The target is a type II toxin-antitoxin system RelE/ParE family toxin.

Target sequence: MRILEPFEDHFWEFYNSLPDQAKKKVDYVLQMVITLDRIPKQFFKHLVDGIYEIRIKSGSDIYRIFCFFDEGKPVILLNAIQKKTQKTPRKELERAKSLRSKYYESKDD

Starting antibody Fv, with heavy (HC) and light (LC) chains each numbered sequentially: VH: QVQLVQSGAEVKKPGASVKVSCKAFGYDFDEHLIHWVRQAPGQGLEWVGWIMTGVGETKYAQKFQGRVTMTRDTSISTAYMELSRLRSDDTAVYYCARLDGSFSFIWLGVWGQGTMVTVSS VL: DIQMTQSPSSVSASVGDRVTIACRASQDISNYLNWYQQRPGKAPQLLIYAASNLQSGVPSRFSGSGSGTDFTLTINSLQPEDFATYYCQQLYSFPGTFGGGTKLEIK

The predicted pose of the binder on its target:
């Protein structure tokens, strides 16, 4: 069973902006990420360099939550977006990488 | 109104199988996990396993591995737990419960009324 | 597996009393602890999730506290309907283990 940990307020700002129906879909997909040993690719996909996206569809609306696996630790939730197309914007992928770097800097091993 | 309604009590002989049903009302059945929990008479709660009803994925407690099968029929919003090769120490009330929550805070928020399974000679 | 130890196993109290029930985890589970009430002959019902959050419809006389390994359920001013068995459960990792229960009996 995985633990989800939002980094800073990025995910919360996204989540709180959602309509109730979309929140229910996000909740369901996050329960799947927590619980399943192998998450179907329709809900969870590796992008690049250990950055993953959690994939949610609510009616015609498409949402993506960027995340990564901290070593031996929880799935860290980074930025999240609503998309107009299936392609992930390069800007948001670079933002996810930047937030991951910021996460490790704040950790101070 | 969100609720889970289970099948009626069963009396079985050792070596037989039992299949308990759990019908969901008032919510989108294929968007939640169903956990199965049992309680032997005078005893505490024991986790048996779960099924993710939308995709059919399951996980069982190791002591039941090989004897329990959890399935569902999404067309009638019903989850099933089948326990085979029954023994007298399988006598218990069997509950289904819906997993609720968001993020990493999850709980068993909706419980069925329970199904008594008695295994006796 | 994470072991959950409840204490006491039973307690006798009177209507109006304050009762506390302890739950201890065998390892740090942060605040991923839930409390359930089970009345005789009934299914368990959620009281508290994430150590301290009251479920909708649960009276304010119930409260939960703690994090890490040590958790407490408190019932202020007991009512007749509160005489039941109480269970803690961790959902930090599978299997989601329950405590052994605390039976609250009328004195």
């Amino acid at each position: 069973m995985r633990i989800l940990e939002p980094f800073e307020d990025h995910f919360w700002e996204f989540y709180n902006s959602l309509p109730d129906q979309a929140k229910k879909k996000v909740d369901y997909v996050l329960q799947m990420v927590i619980t399943l040993d192998r998450i179907p690719k329709q809900f969870f996909k590796h992008l690049v360099d250990g950055i993953y996206e959690i994939r949610i569809k609510s009616g015609s609306d498409i949402y993506r939550i960027f995340c990564f696996f901290d070593e031996g630790k929880p799935v860290i939730l980074l930025n999240a977006i609503q998309k107009k197309t299936q392609k992930t914007p390069r800007k948001e992928l670079e933002r996810a990488k930047s937030l991951r770097s910021k996460y490790y800097e704040s950790k101070d091993d | 109104q969100v609720q889970l309604v289970q099948s009626g009590a069963e009396v079985k002989k050792p070596g037989a199988s039992v299949k308990v049903s759990c019908k969901a009302f008032g919510y989108d059945f294929d968007e939640h996990l169903i956990h199965w929990v049992r309680q032997a008479p005078g005893q505490g709660l024991e986790w048996v396993g779960w099924i993710m009803t939308g995709v059919g994925e399951t996980k069982y407690a190791q002591k039941f591995q090989g004897r329990v099968t959890m399935t569902r029929d999404t067309s009638i919003s019903t989850a099933y737990m089948e326990l085979s090769r029954l023994r007298s120490d399988d006598t218990a009330v069997y509950y289904c419960a819906r997993l609720d929550g968001s993020f990493s805070f999850i709980w068993l928020g909706v419980w069925g009324q329970g199904t008594m399974v008695t295994v006796s000679s | 597996d994470i072991q959950m130890t409840q204490s006491p196993s039973s307690v006798s109290a009177s209507v109006g009393d304050r009762v506390t029930i302890a739950c201890r985890a065998s390892q740090d589970i942060s605040n991923y602890l839930n409390w359930y009430q089970q009345r005789p002959g009934k299914a368990p019902q959620l009281l508290i999730y994430a150590a301290s959050n009251l479920q909708s419809g649960v009276p304010s006389r119930f409260s939960g506290s703690g994090s890490g390994t040590d958790f407490t359920l408190t019932i202020n001013s007991l009512q007749p309907e509160d005489f039941a068995t109480y269970y803690c459960q961790q959902l930090y990792s599978f299997p989601g283990t329950f405590g052994g229960g605390t039976k609250l009996e009328i004195k």

All complexes described here are computed models, and the binding outcomes drawn from them are predictions, not measurements.

## Leucine at LC 94

With leucine in place of LC Phe94, predicted binding is weaker than for the starting design, which remains the current lead. The phenylalanine, in CDR-L3, rests against target Met1 and Thr35. Leucine is also hydrophobic, but may cover this patch less well than a broad ring. The mutant cannot be placed reliably on the target, so its own contacts are unknown.

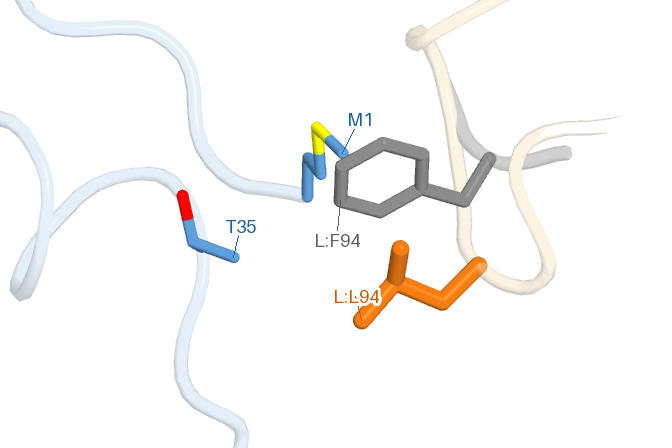
Leucine (orange) in place of LC Phe94 (gray), with target Met1 and Thr35 in blue. Only one of the repeated predictions is pictured each time, with dashes for its possible hydrogen bonds; a bond that most other predictions lack is treated as absent in the text.

## Isoleucine at HC 100, phenylalanine at HC 104

A mutant with isoleucine in place of HC Asp100 and phenylalanine in place of HC Ser104 ranks worse. In the lead's CDR-H3, the aspartate only grazes target Gln31, while the serine hydrogen-bonds to the backbone of target Leu4. A phenylalanine side chain cannot make that bond, but with two changes and no dependable model, neither can be singled out.

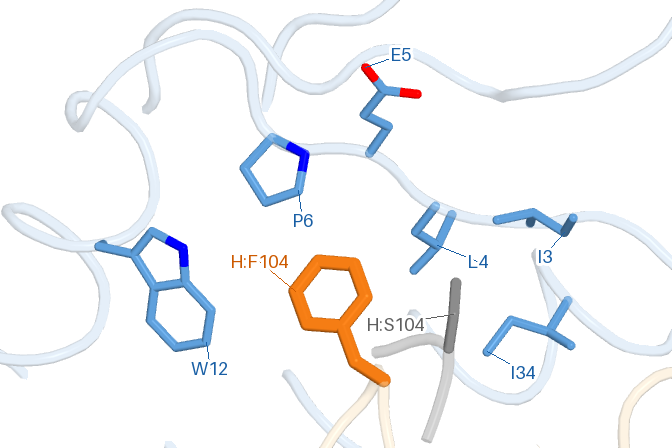
Phenylalanine in place of HC Ser104, with target residues including Leu4, Pro6 and Trp12.

## Histidine at HC 33

Histidine in place of HC Leu33 weakens predicted binding. The leucine, in CDR-H1, lies against target Thr35. Where the histidine would sit is uncertain, though its polar ring may be a poor substitute in a nonpolar contact.

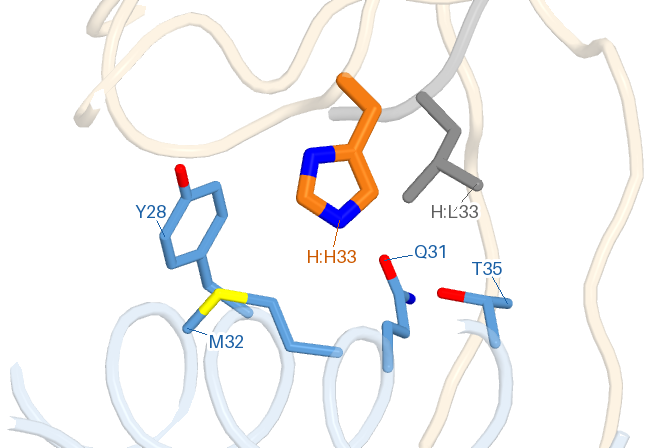
Histidine in place of HC Leu33, with target Tyr28, Gln31, Met32 and Thr35.

## Tyrosine at HC 103, leucine at LC 94

With tyrosine in place of HC Phe103 and leucine in place of LC Phe94, the antibody is predicted to bind worse. HC Phe103 reaches from CDR-H3 into a hydrophobic cluster of target Phe11, Trp12, Tyr15 and Leu30, where a hydroxyl could be costly to bury. However, the mutant's geometry is unresolved and the LC change is unfavorable alone, so the tyrosine's own effect is unknown.

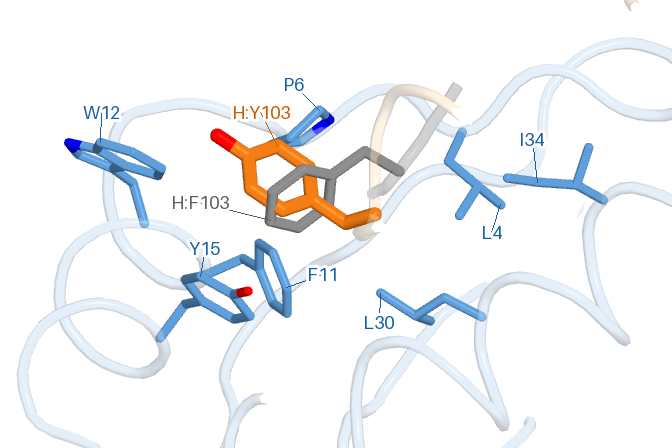
Tyrosine in place of HC Phe103, with target residues including Phe11, Trp12, Tyr15 and Leu30.

## Tyrosine at HC 99

Tyrosine in place of HC Leu99 ranks worse. This CDR-H3 leucine has only marginal contact with target Gln31, and the mutant yields no trustworthy complex, so contacts do not explain the result.

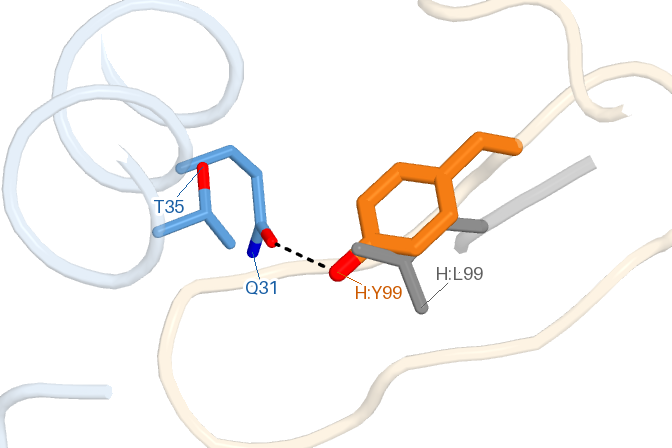
Tyrosine in place of HC Leu99, with target Gln31 and Thr35.

## Valine at LC 94

Predicted binding is weaker with valine in place of LC Phe94. No clear binding mode emerges, but valine is probably too short to span target Met1 and Thr35 as the ring does. Together with the leucine result, this suggests that the position needs size or flatness as well as hydrophobicity.

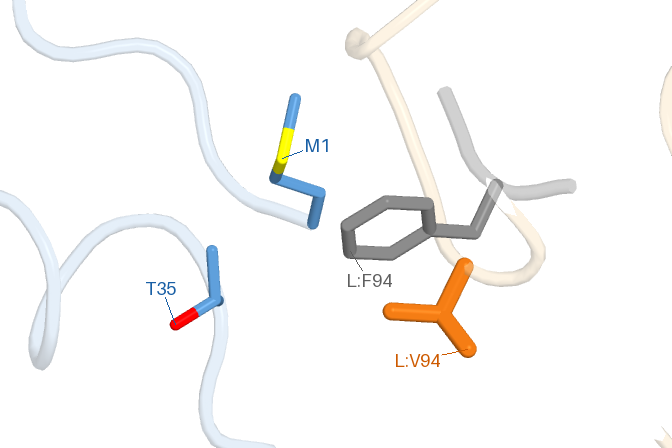
Valine in place of LC Phe94, with target Met1 and Thr35.

## Aspartate at HC 31, proline at HC 99

Combining aspartate in place of HC Glu31 with proline in place of HC Leu99 gives a mutant that ranks worse. The CDR-H1 glutamate lies against target Lys25 and Tyr28 and forms a salt bridge with the lysine. Aspartate keeps the charge with less reach, while proline restricts the CDR-H3 backbone near target Gln31. Either could matter, and the model is too uncertain to show new contacts.

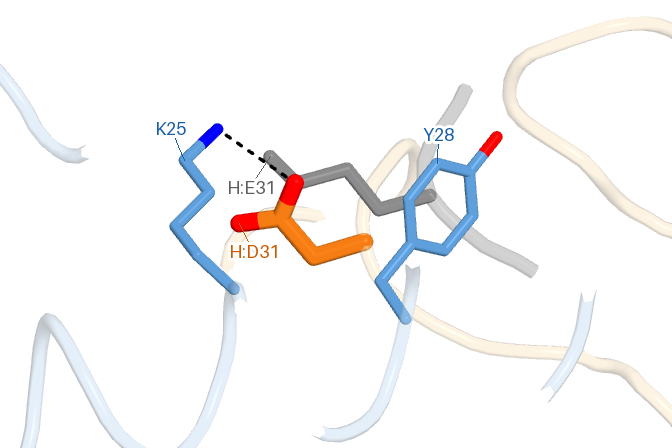
Aspartate in place of HC Glu31, with target Lys25 and Tyr28.

## Alanine at HC 54

The mutant with alanine in place of HC Gly54 is predicted to bind worse, leaving the starting design as the current lead. This CDR-H2 glycine just brushes target Tyr28. A methyl group might crowd that ring or disfavor a backbone conformation open to glycine, but there is no reliable structure to support either idea.

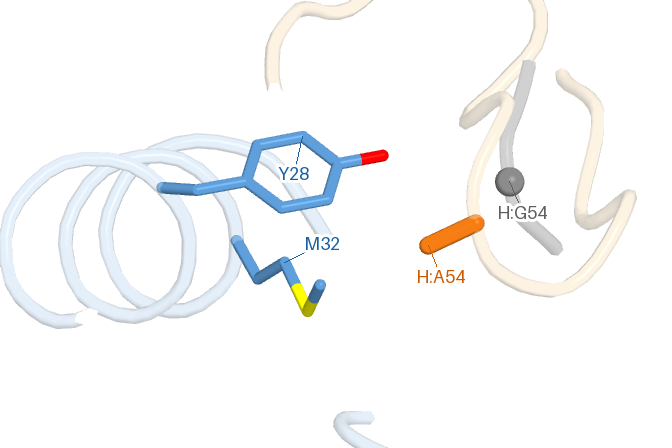
Alanine in place of HC Gly54, with target Tyr28 and Met32.

## Threonine at HC 101

Threonine in place of HC Gly101 ranks better, and this mutant becomes the current lead. The CDR-H3 glycine offers a backbone hydrogen bond to target Gln31, whereas threonine fits against both target Asp27 and Gln31. Nearby, HC Leu33 gains contact with target Gln31 and HC Ser104 settles against target Leu4, although HC Ser102 loses its hydrogen bond to target Asp27. Closer packing along the target helix appears to outweigh the lost bonds.

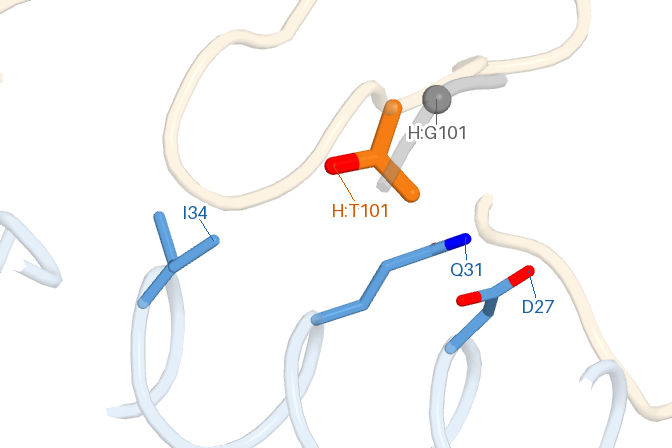
Threonine in place of HC Gly101, with target Asp27, Gln31 and Ile34.

## Phenylalanine at HC 33

With phenylalanine in place of HC Leu33, predicted binding is far stronger, and the change joins HC Thr101 in the current lead. Leucine touches target Gln31 and Thr35, while the ring meets target Tyr28 and Gln31. A broad aromatic surface plausibly suits the neighboring tyrosine ring and flat glutamine amide.

The gain may also reflect adjustments elsewhere. New hydrogen bonds link the HC Gly54 backbone to target Tyr28 and HC Thr101 to target Asp27, and HC Glu31 shifts its packing from target Tyr28 to Lys25. Packing is lost between HC Ser104 and target Leu4, and between LC Tyr32 and target Ile3.

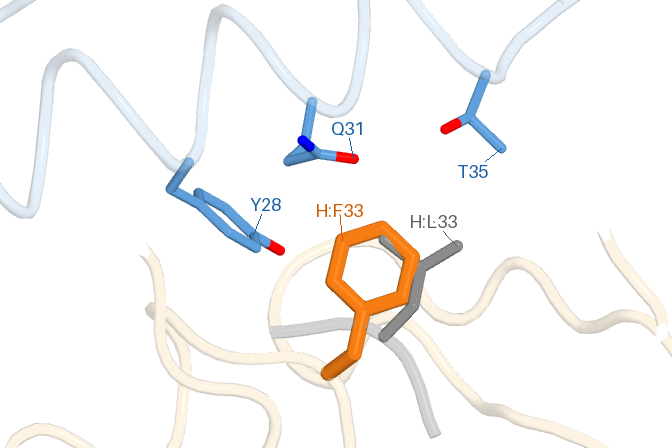
Phenylalanine in place of HC Leu33, with target Tyr28, Gln31 and Thr35.

## Valine at HC 33

Valine in place of HC Phe33 ranks worse, so phenylalanine stays. The short side chain scarcely reaches target Tyr28 and Gln31. HC Trp50 and HC Met52 also lose contact with target Thr35, and HC Phe103 loses a backbone hydrogen bond to target Tyr15. The variants at HC 33 together suggest a need for both bulk and nonpolar character.

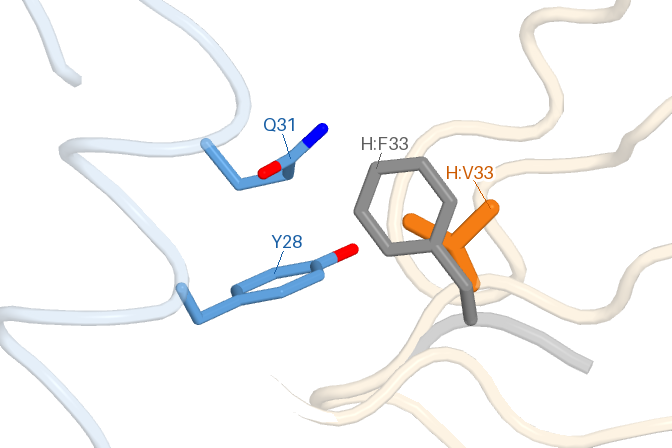
Valine in place of HC Phe33, with target Tyr28 and Gln31.

## Arginine at HC 102

Arginine in place of HC Ser102 weakens predicted binding and is not kept. Both residues only skim target Tyr15 and Asp27, and the arginine forms no salt bridge despite the nearby carboxylate. HC Ser104 loses a backbone hydrogen bond to target Gln31, so the long side chain may disturb CDR-H3 while adding little.

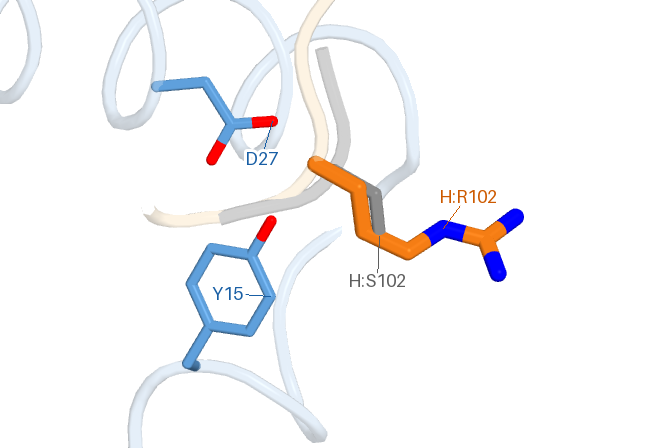
Arginine in place of HC Ser102, with target Tyr15 and Asp27.

## Leucines at HC 52 and HC 55

A mutant with leucine in place of both HC Met52 and HC Val55 is predicted to bind better and becomes the current lead. In CDR-H2, HC Leu52 keeps methionine's contacts with target Met32 and Leu36 but gives up Thr35. HC Leu55 meets target Phe43, as valine does.

HC Phe33 exchanges target Tyr28 for Thr35 and Leu36, and HC Glu31 regains target Tyr28. The HC Gly54 hydrogen bond disappears, as does contact between HC Glu57 and target Leu36. The hydrophobic side chains may fit this patch better as a group, but neither leucine can be credited alone.

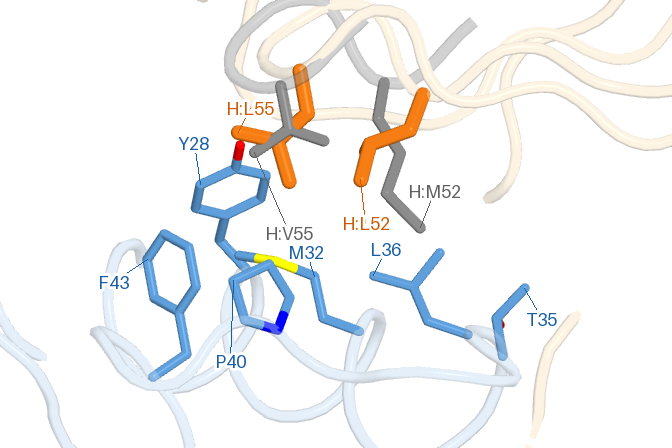
Leucines in place of HC Met52 and HC Val55, with target residues including Met32, Thr35, Leu36 and Phe43.

## Methionine at HC 104

Methionine in place of HC Ser104 ranks worse, and the lead keeps serine. Methionine retains packing with target Leu4 and adds Pro6, but loses the hydrogen bond to the target Leu4 backbone. That bond seems worth more than extra nonpolar contact, a reading consistent with the earlier double mutant carrying phenylalanine here.

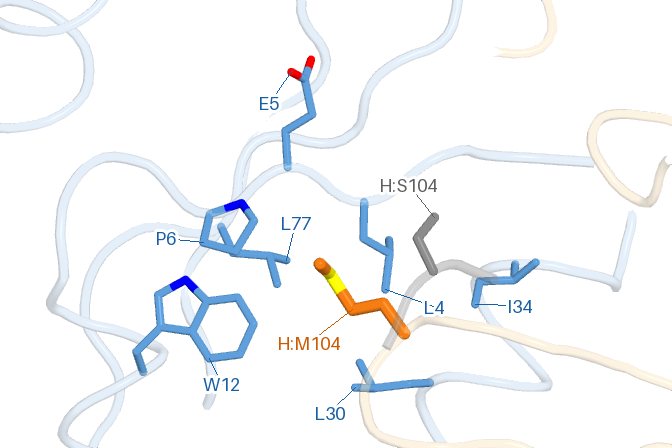
Methionine in place of HC Ser104, with target residues including Leu4, Glu5 and Pro6.

## Phenylalanine at HC 50

With phenylalanine in place of HC Trp50, predicted binding is essentially unchanged, and the lead retains tryptophan. The CDR-H2 indole covers target Thr35 and Leu36, while the smaller ring reaches only the threonine. A new contact between HC Leu55 and target Met32 may offset the loss.

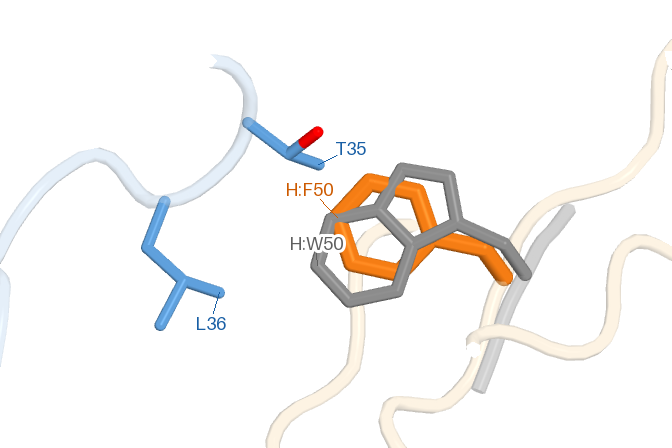
Phenylalanine in place of HC Trp50, with target Thr35 and Leu36.

## What the predictions favor

The best design carries HC Phe33, Leu52, Leu55 and Thr101. It is predicted to bind far better than the starting design, and its interface is modeled with confidence.

Its sequence: VH: QVQLVQSGAEVKKPGASVKVSCKAFGYDFDEHFIHWVRQAPGQGLEWVGWILTGLGETKYAQKFQGRVTMTRDTSISTAYMELSRLRSDDTAVYYCARLDTSFSFIWLGVWGQGTMVTVSS VL: DIQMTQSPSSVSASVGDRVTIACRASQDISNYLNWYQQRPGKAPQLLIYAASNLQSGVPSRFSGSGSGTDFTLTINSLQPEDFATYYCQQLYSFPGTFGGGTKLEIK

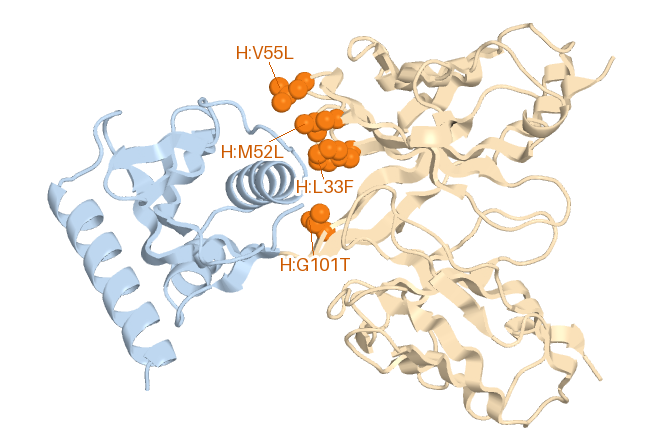
The final complex, with the target pale blue, the binder pale orange and side chains that differ from the start as orange spheres.

The predictions favor hydrophobic coverage of two main target surfaces. HC Phe103 fills a pocket formed by target Leu4, Glu5, Pro6, Phe11, Trp12, Leu30 and Leu77. HC Phe33, Trp50, Leu52 and Leu55 together cover target Gln31, Met32, Thr35, Leu36 and Phe43. A large nonpolar ring is preferred at HC 33, while either tryptophan or phenylalanine serves at HC 50. Threonine at HC 101 adds packing against target Gln31, and phenylalanine at LC 94 suits target Met1 and Thr35.

Polar contacts complete the modeled interface. HC Glu31 pairs with target Lys25 and HC Lys59 with target Asp37, while HC Ser104 hydrogen-bonds to the target Leu4 backbone. The predictions disfavor smaller aliphatic residues at HC 33 and LC 94, histidine at HC 33, and trading the HC Ser104 hydroxyl for hydrophobic bulk. They also argue against the larger side chains tried at HC 54, 99 and 102, where lying close to the target does not ensure a useful contact.